Shaping an antibody against an acyl carrier protein

The surface this antibody covered was mostly helical, with exposed hydrophobic side chains set among many acidic ones and a few lysines. It belonged to an acyl carrier protein from Nostocaceae, and the binder was an Fv, the paired variable domains of a heavy chain (HC) and a light chain (LC). All structures and binding effects described here were predicted by computer rather than measured in a laboratory.

Target sequence: MTQQDIFNTVQAVVAKELANEQQKITLDANLIQDLGADYLDLIAMFQTLEDTFNTKIPHREAKQLVTVQQIVNYINQKVFI

Starting design: VH: QVQLVQSGAEVKKPGSSVKVSCKASGGTFSSYLNSWVRQAPGQGLEWMGWIVPMFDKINYAQKFQGRVIITADESSNTAYMELNSLKSEDTAVYYCAKYVVIMVTDGGSITYTQSTIWGQGTMVTVSS VL: DIVLTQTPLSLPVSLGDQASISCRSSQSLVDSKGKIRLHWYLQKPGQSPKLLIYKNYIRASGVPDRFSGSGSGTDFTLKISRVEAEDLGVYFCSQFSYNYPNTFGAGTKLELK

Here is the predicted structure of the unmutated complex.
């Protein structure tokens, strides 16, 4: 899985769970301020990311991921370890 | 598949307290959104509160503020609801519910859908 | 608190009938992004409630396509195009957001005539 594949997949998950058009999901987008997520949206998004990438995202780490870029970086580290 | 198993039925006297447990098992997700809902005999559903440990958030229905304590133990995947100063009108089935996203495969296509998993319920009877 | 008013409270049907259940909210359930915080649950006798439809339009896993939600703002309707025996039970609407206290409607009992 390439870094572009990870970005495209993260972008699709974020668009679906936060009800945004996929082309509006930029790397610097803030999940709450730019994409309008509430707590339920974030929980659903992180669950979908865990299932999609077959990985755990501990709560302490998940709450530090506030932009799309931070999510992509986090997944890259998990996938390439 | 995720399952929620609640502690067994309890018979309590007025003025006492009850603590109901709800243990999650199965599945591979880490959602900790836990909600507590009760249902008195022959009545509808009444929301009591939820806990979202990920964001350090707890919210109680106004009716139960000051009497209910909702906690979660992430290491055991167990949530708890304690209701104090019990009255006869607190006789009800107490449900825990967990909000989850389920991956569904249909015809080789993968989709993600939201669901709510409910425990089996815990009957709490308050009688003198 | 947001009050949800369901009508009717009891809905007698014959199998194969179309059924409609109304849920009216005291406040709009549509947020600034157009997302609807209205959900439907079915509770069969002796069972825990189960999610049927979330965000007004989306069927939960395993829910047949004879179930559909419609409406927006404060007025919502659950429709069952052809009632089957497995559909009998009590239907609850719920508004659900972790930014606000959750509430349930009083329930609508779908039962045989």
């Amino acid at each position: 899985m390439t870094q572009q594949d990870i970005f495209n997949t993260v972008q699709a998950v974020v668009a679906k769970e936060l009800a945004n058009e996929q082309q509006k999901i930029t790397l610097d987008a803030n999940l709450i301020q730019d994409l309008g997520a509430d707590y339920l949206d974030l929980i659903a998004m992180f669950q979908t990311l865990e299932d999609t990438f077959n990985t755990k995202i501990p709560h302490r780490e998940a709450k530090q991921l506030v932009t799309v870029q931070q999510i992509v970086n986090y997944i890259n580290q998990k996938v390439f370890i | 598949q995720v399952q929620l198993v609640q502690s067994g039925a309890e018979v309590k006297k007025p003025g006492s307290s009850v603590k109901v447990s709800c243990k999650a098992s199965g599945g591979t997700f880490s959602s900790y959104l836990n909600s507590w809902v009760r249902q008195a005999p022959g009545q509808g559903l009444e929301w009591m509160g939820w806990i979202v440990p990920m964001f350090d958030k707890i919210n109680y229905a106004q009716k139960f503020q000051g009497r209910v304590i909702i906690t979660a133990d992430e290491s055991s995947n167990t949530a708890y609801m304690e209701l104090n100063s019990l009255k006869s009108e607190d006789t009800a089935v107490y449900y825990c519910a967990k909000y989850v996203v389920i991956m569904v495969t249909d015809g080789g296509s993968i989709t993600y859908t939201q669901s709510t998993i409910w425990g089996q319920g815990t009957m709490v009877t308050v009688s003198s | 608190d947001i009050v949800l008013t369901q009508t009717p409270l009891s809905l007698p049907v014959s199998l194969g009938d179309q059924a409609s259940i109304s849920c009216r909210s005291s406040q709009s359930l549509v947020d600034s992004k157009g997302k609807i915080r209205l959900h439907w649950y079915l509770q069969k006798p002796g069972q825990s409630p189960k999610l049927l439809i979330y965000k007004n339009y989306i069927r939960a896993s395993g829910v047949p396509d004879r179930f559909s939600g419609s409406g927006s703002g404060t007025d919502f309707t659950l429709k069952i195009s052809r009632v089957e025996a497995e559909d009998l039970g009590v239907y609850f609407c719920s508004q659900f957001s972790y930014n606000y206290p959750n509430t349930f409607g009083a329930g609508t009992k779908l039962e045989l005539k």

Numbering runs sequentially along each chain rather than following an antibody scheme. Binder residues are marked HC or LC, and the others belong to the target.

In the starting model, HC M54 and HC F55 of CDR-H2 lay against the target's Y39, L42, H59, A62 and K63, while HC D56 formed a salt bridge with K63. CDR-H3 ran along target L40, A44 and T48. LC K35 and LC K55 both paired with target D41, and LC Y98 rested on target Y39. This was the first working design, the one against which a substitution was compared until something better replaced it.

The first design changed L to A at HC position 33, in CDR-H1, and predicted affinity stayed about level. The leucine had only grazed target L40 and I43, and the alanine made no lasting contact. With so little packing to lose, shortening the side chain apparently cost little. The working design kept its leucine.

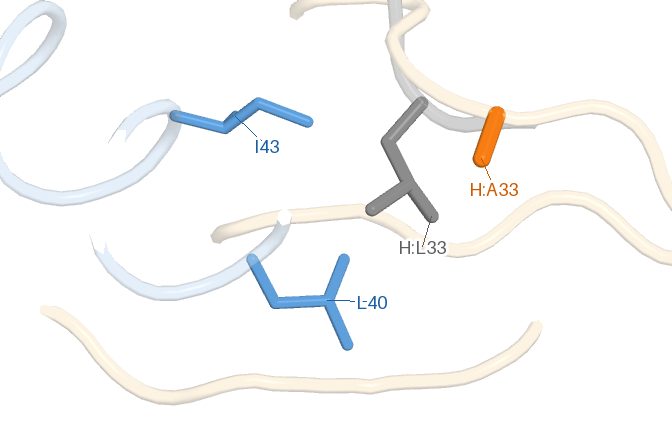
L to A at HC position 33 beside target L40 and I43, with the old side chain in gray, the new one in orange and target residues in blue. Dashes in these pictures mark polar contacts in a single prediction; a bond that most other predictions lack is treated as absent in the text.

Changing F to L at LC position 96 was predicted to be harmless. The phenylalanine had no consistent partner, whereas the leucine reached target L40. Elsewhere, HC M54 met target F46, and LC R37 formed salt bridges with target D38 and D41. These additions looked attractive but brought no clear advantage, and the substitution was not kept.

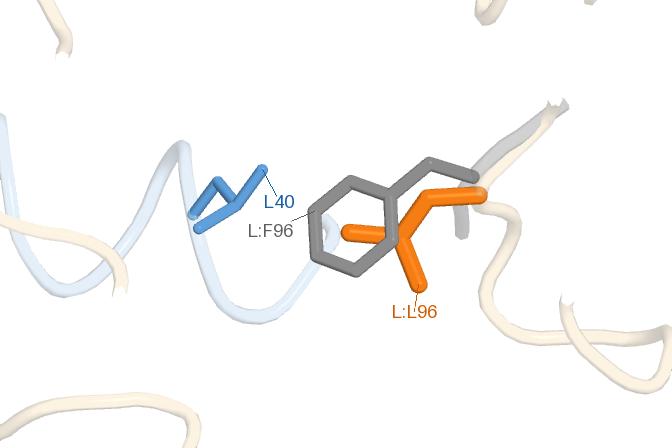
F to L at LC position 96 near target L40, with the old binder overlaid on the new pose.

With L to F at HC position 33, the predicted effect was again neutral. The leucine had sat at the edge of target L40 and I43, but this variant could not be placed on the target reliably, so what the larger ring would touch remained uncertain. The working design was unchanged.

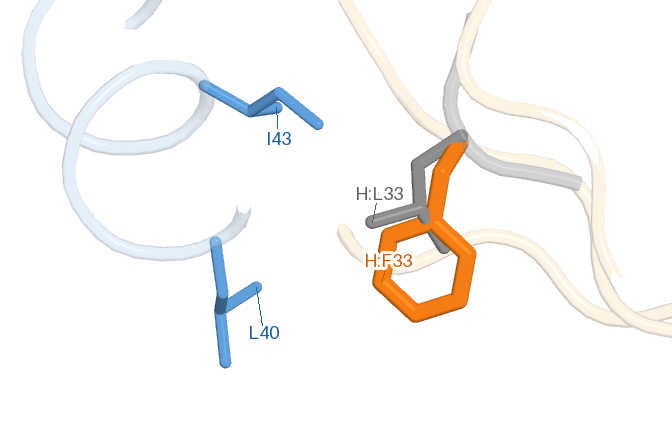
L to F at HC position 33 near target L40 and I43, with the variant overlaid on the earlier design's pose.

Next came Q to R at HC position 114, in CDR-H3, and predicted affinity rose. The glutamine had merely brushed target L40. The arginine formed a salt bridge with target E17 and a hydrogen bond to that residue's backbone. A long, positively charged side chain suits such an acidic neighborhood, which probably explained the gain. The light chain also adjusted: LC K35 traded its salt bridge with target D41 for a hydrogen bond to the backbone of target A19, LC K55 paired with target D38, and LC Y54 met target L40. This became the working design.

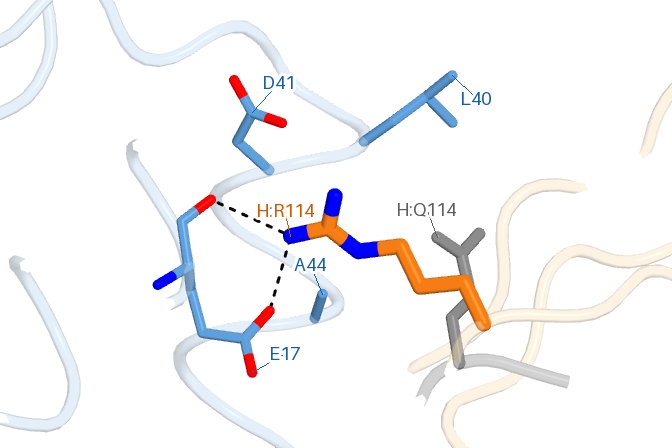
Q to R at HC position 114, with target E17, L40, D41 and A44.

R to N at HC position 114 was predicted to be harmful. The asparagine lost the arginine's bonds to target E17, keeping only faint contact with E17 and A44, and the binder shifted on the target. Neither glutamine nor asparagine had matched arginine, suggesting that polarity alone was insufficient and that charge, reach or both mattered. The arginine stayed.

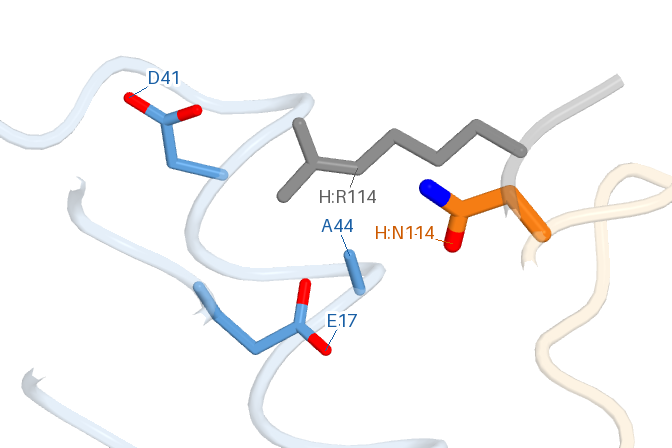
R to N at HC position 114, with target E17, D41 and A44.

Predicted affinity hardly moved with Y to F at HC position 32. Both rings made only glancing contact with target I43, so in this pose the tyrosine's hydroxyl seemed to have no job at the interface. LC K35 moved its hydrogen bond from the backbone of target A19 to that of L35. The tyrosine was retained.

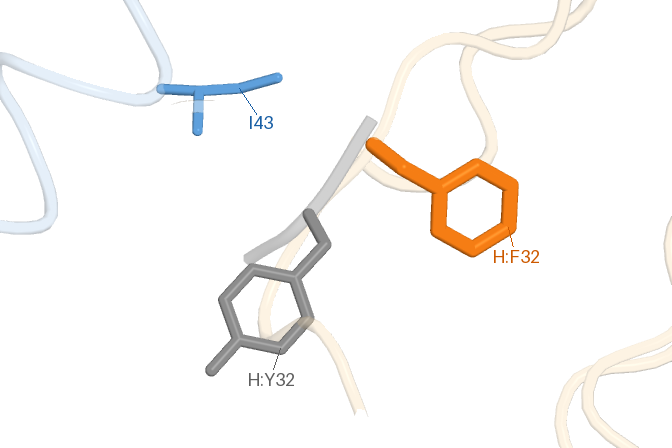
Y to F at HC position 32, next to target I43.

One residue earlier, S to D at HC position 31 was predicted to be harmless. The serine had just skimmed target I43, and the aspartate found no stable partner. An extra negative charge could be a liability against an acidic target, but this one apparently remained peripheral. It was not carried forward.

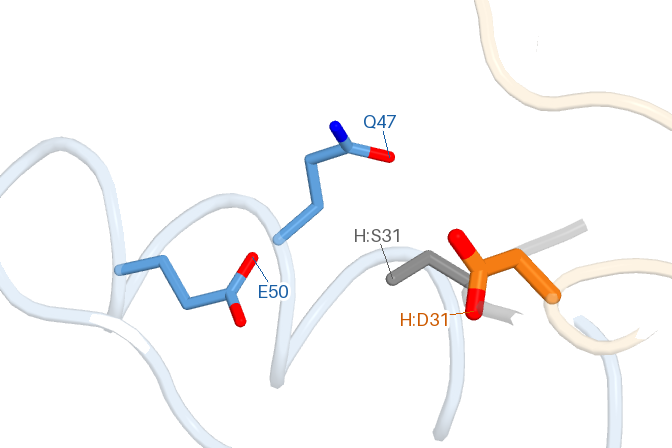
S to D at HC position 31, with target Q47 and E50.

For Y to D at LC position 98, in CDR-L3, the predicted effect was positive. The tyrosine had lain against target D38 and Y39. The aspartate preserved those contacts and added a hydrogen bond to the backbone of Y39, although it also brought a like charge close to D38. Carboxylates are good acceptors for backbone NH groups, and that bond may have outweighed the repulsion.

The change also reached CDR-H3. The backbones of HC V101 and HC Y112 formed hydrogen bonds with target Q47 and K16, respectively, and HC R114 settled against target A44. Meanwhile, the recently acquired contacts of LC K35, LC Y54 and LC K55 disappeared. The benefit may therefore have come partly from reseating the binder. The aspartate joined HC R114 in the working design.

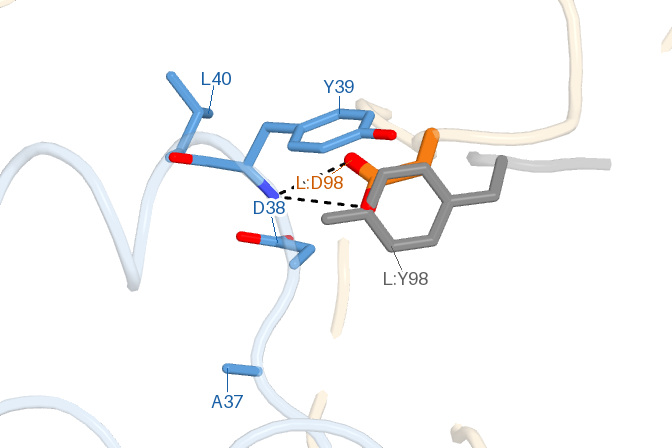
Y to D at LC position 98, with target A37, D38, Y39 and L40.

Y to S at HC position 32 left predicted affinity essentially unchanged. By now the tyrosine was packed against target I43 and Q47 and hydrogen-bonded to E50, whereas the serine only brushed I43 and Q47. The contacts did not explain why that loss was tolerated. The working design kept the tyrosine.

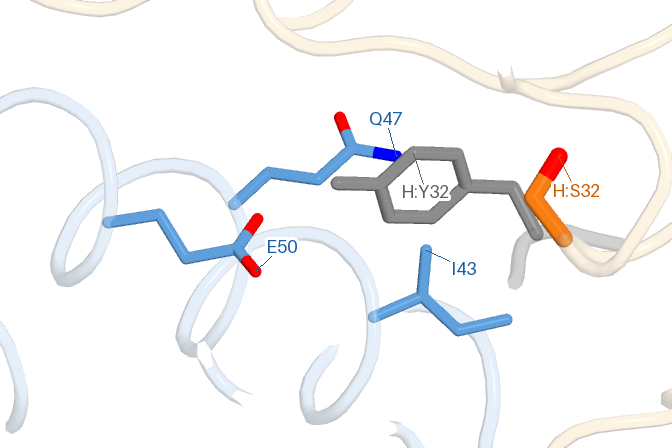
Y to S at HC position 32, with target I43, Q47 and E50.

The substitution F to L at HC position 29 was predicted to be helpful. The phenylalanine had made no regular contact with the target, and the leucine scarcely reached Q47. The larger changes were elsewhere: HC Y32 gained packing on target F46 and a hydrogen bond to the backbone of I57, and HC M54 met target K63. HC K57 left target Y39, and LC F96 left target D38. Position 29 commonly supports CDR-H1 from within, so the smaller side chain may have let the loop settle more closely. The leucine entered the working design.

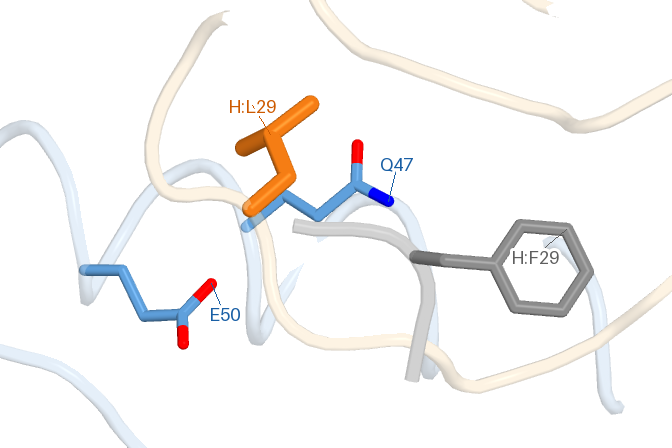
F to L at HC position 29 near target Q47 and E50, with the old binder overlaid on the new pose.

Predicted affinity fell with Y to W at HC position 112, in CDR-H3. The tyrosine had packed on target T48 and D51 and hydrogen-bonded to D51. Tryptophan kept the packing and the backbone bond to target K16, and even reached T52, but it lost the bond to D51. HC Y32 also lost its hold on target F46 and I57. More aromatic surface apparently could not replace a well-placed hydroxyl, and the tyrosine stayed.

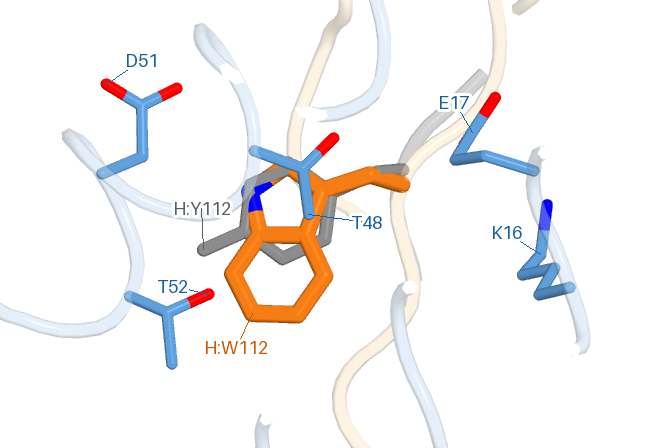
Y to W at HC position 112, with target K16, E17, T48, D51 and T52.

S to M at HC position 30 had a negative predicted effect. The serine had hydrogen-bonded to target E50, while the methionine made no persistent contact. Nearby, HC Y32 came away from target F46 and H59. Methionine cannot stand in for a hydroxyl beside a carboxylate, and its bulk may also have unsettled the loop. The substitution was dropped.

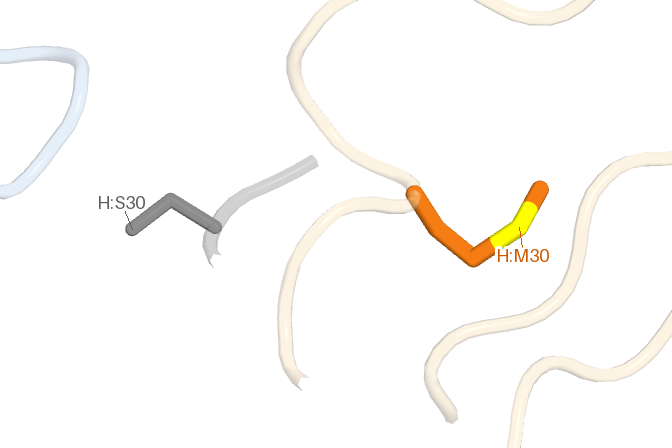
S to M at HC position 30, with the old binder overlaid on the new pose and no target residue near enough to be drawn.

With Y to Q at HC position 112, predicted affinity fell sharply. The glutamine kept the backbone bond to target K16 and the contact with T48, and it added packing on K16 and a hydrogen bond to E17. However, it abandoned target D51 altogether. HC S30 also lost target E50, and HC Y32 lost F46 and I57. Tryptophan had at least preserved packing on D51, so the steeper fall suggested that both the ring and the hydroxyl of tyrosine contributed. The working design was left as it was.

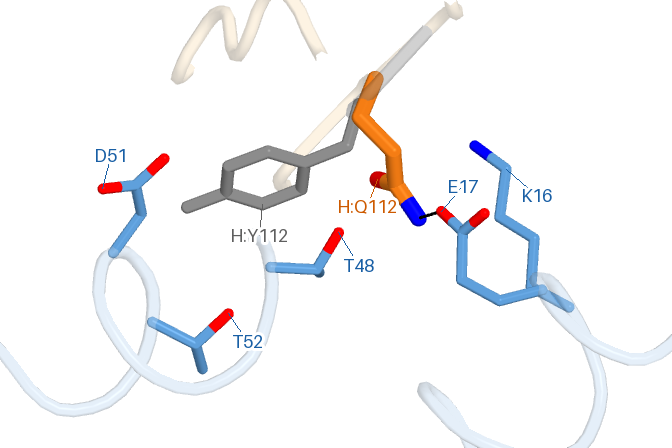
Y to Q at HC position 112, with target K16, E17, T48, D51 and T52.

Y to H at HC position 32 was predicted to be harmful. The tyrosine now packed against target I43, F46, Q47 and H59, with hydrogen bonds to E50 and the backbone of I57. The shorter histidine only grazed I43 and H59, and it was not adopted. Phenylalanine and serine had been tolerated here, but both were tried before HC L29 arrived. The tyrosine had probably become more important as it became better seated, although histidine itself was never tried in the earlier setting.

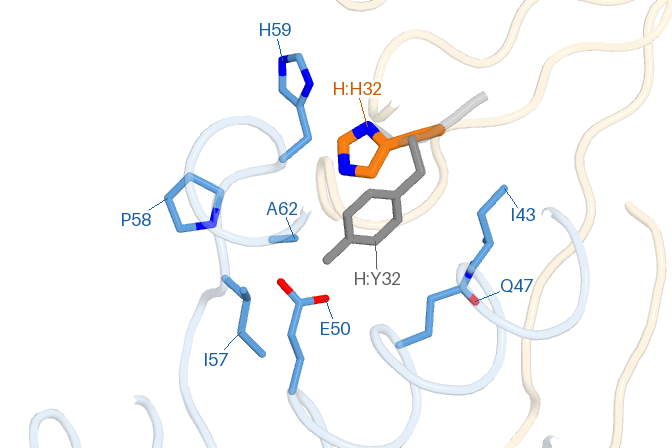
Y to H at HC position 32, with target I43, Q47, E50, I57, P58, H59 and A62.

For D to E at HC position 56, in CDR-H2, the predicted effect was negative. Both acids formed a salt bridge with target K63, so the local contact did not account for the result. HC M54 did lose K63, however, while HC S30 lost target E50 and HC Y32 lost target F46. The longer side chain may have maintained its bridge at the expense of the surrounding fit. The aspartate remained.

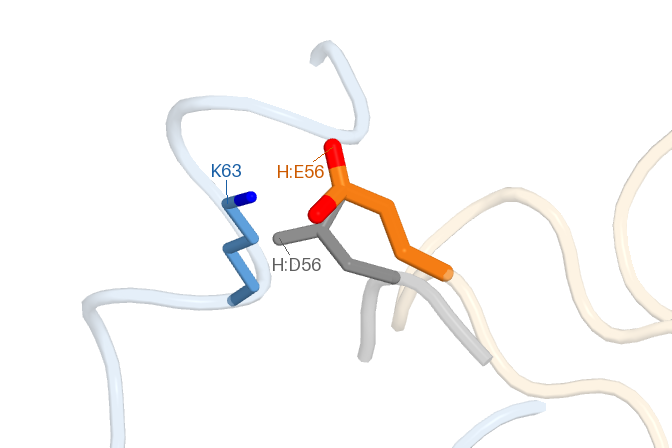
D to E at HC position 56, with target K63.

Changing M to W at HC position 103, in CDR-H3, lowered predicted affinity. The methionine had lightly touched target D51, whereas the tryptophan packed against it and formed a hydrogen bond. Yet HC S30 lost target E50, and HC Y32 lost target F46 and Q47. The bulky ring seemed to buy a local contact by disturbing CDR-H1, and it was not kept.

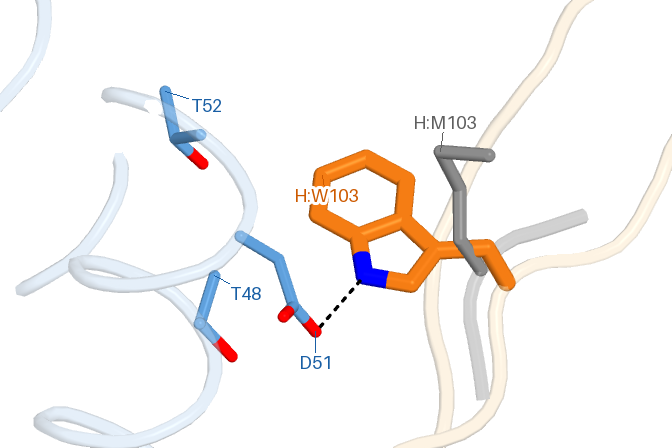
M to W at HC position 103, with target T48, D51 and T52.

The best design overall carried Q to R at HC position 114, Y to D at LC position 98 and F to L at HC position 29. Its predicted affinity was far higher than that of the starting design, though the modelled interface was only moderately certain.

Final design: VH: QVQLVQSGAEVKKPGSSVKVSCKASGGTLSSYLNSWVRQAPGQGLEWMGWIVPMFDKINYAQKFQGRVIITADESSNTAYMELNSLKSEDTAVYYCAKYVVIMVTDGGSITYTRSTIWGQGTMVTVSS VL: DIVLTQTPLSLPVSLGDQASISCRSSQSLVDSKGKIRLHWYLQKPGQSPKLLIYKNYIRASGVPDRFSGSGSGTDFTLKISRVEAEDLGVYFCSQFSDNYPNTFGAGTKLELK

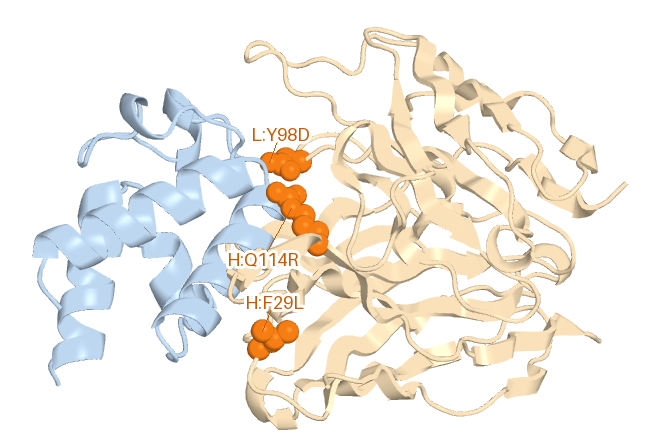
The whole final complex, with the target in pale blue, the binder in pale orange and the side chains that differ from the start as orange spheres.

Against this target, the predictions favored a long, positive side chain at HC 114, which in the final model bridged target E17 and D41, and a tyrosine at HC 112 to pack against and bond with target D51. At LC 98, they preferred a small hydrogen-bond acceptor for the backbone of target Y39. In CDR-H1, they favored leucine at HC 29, serine at HC 30 for target E50, and tyrosine at HC 32 lying across target I43, F46, Q47 and H59. Aspartate suited target K63 better than glutamate did at HC 56. Hydrophobic contacts from CDR-H2 to target Y39 and L42, and from HC Y99 and HC V101 to target L40 and A44, completed the interface, though their importance was not tested.

The predictions argued against a short, neutral residue at HC 114, against tryptophan and especially glutamine at HC 112, against histidine at HC 32, and against extra bulk at HC 30 or HC 103. Above all, they favored preserving the fit of CDR-H1, since designs that pulled HC Y32 away from target F46 fared worse even when they gained contacts elsewhere.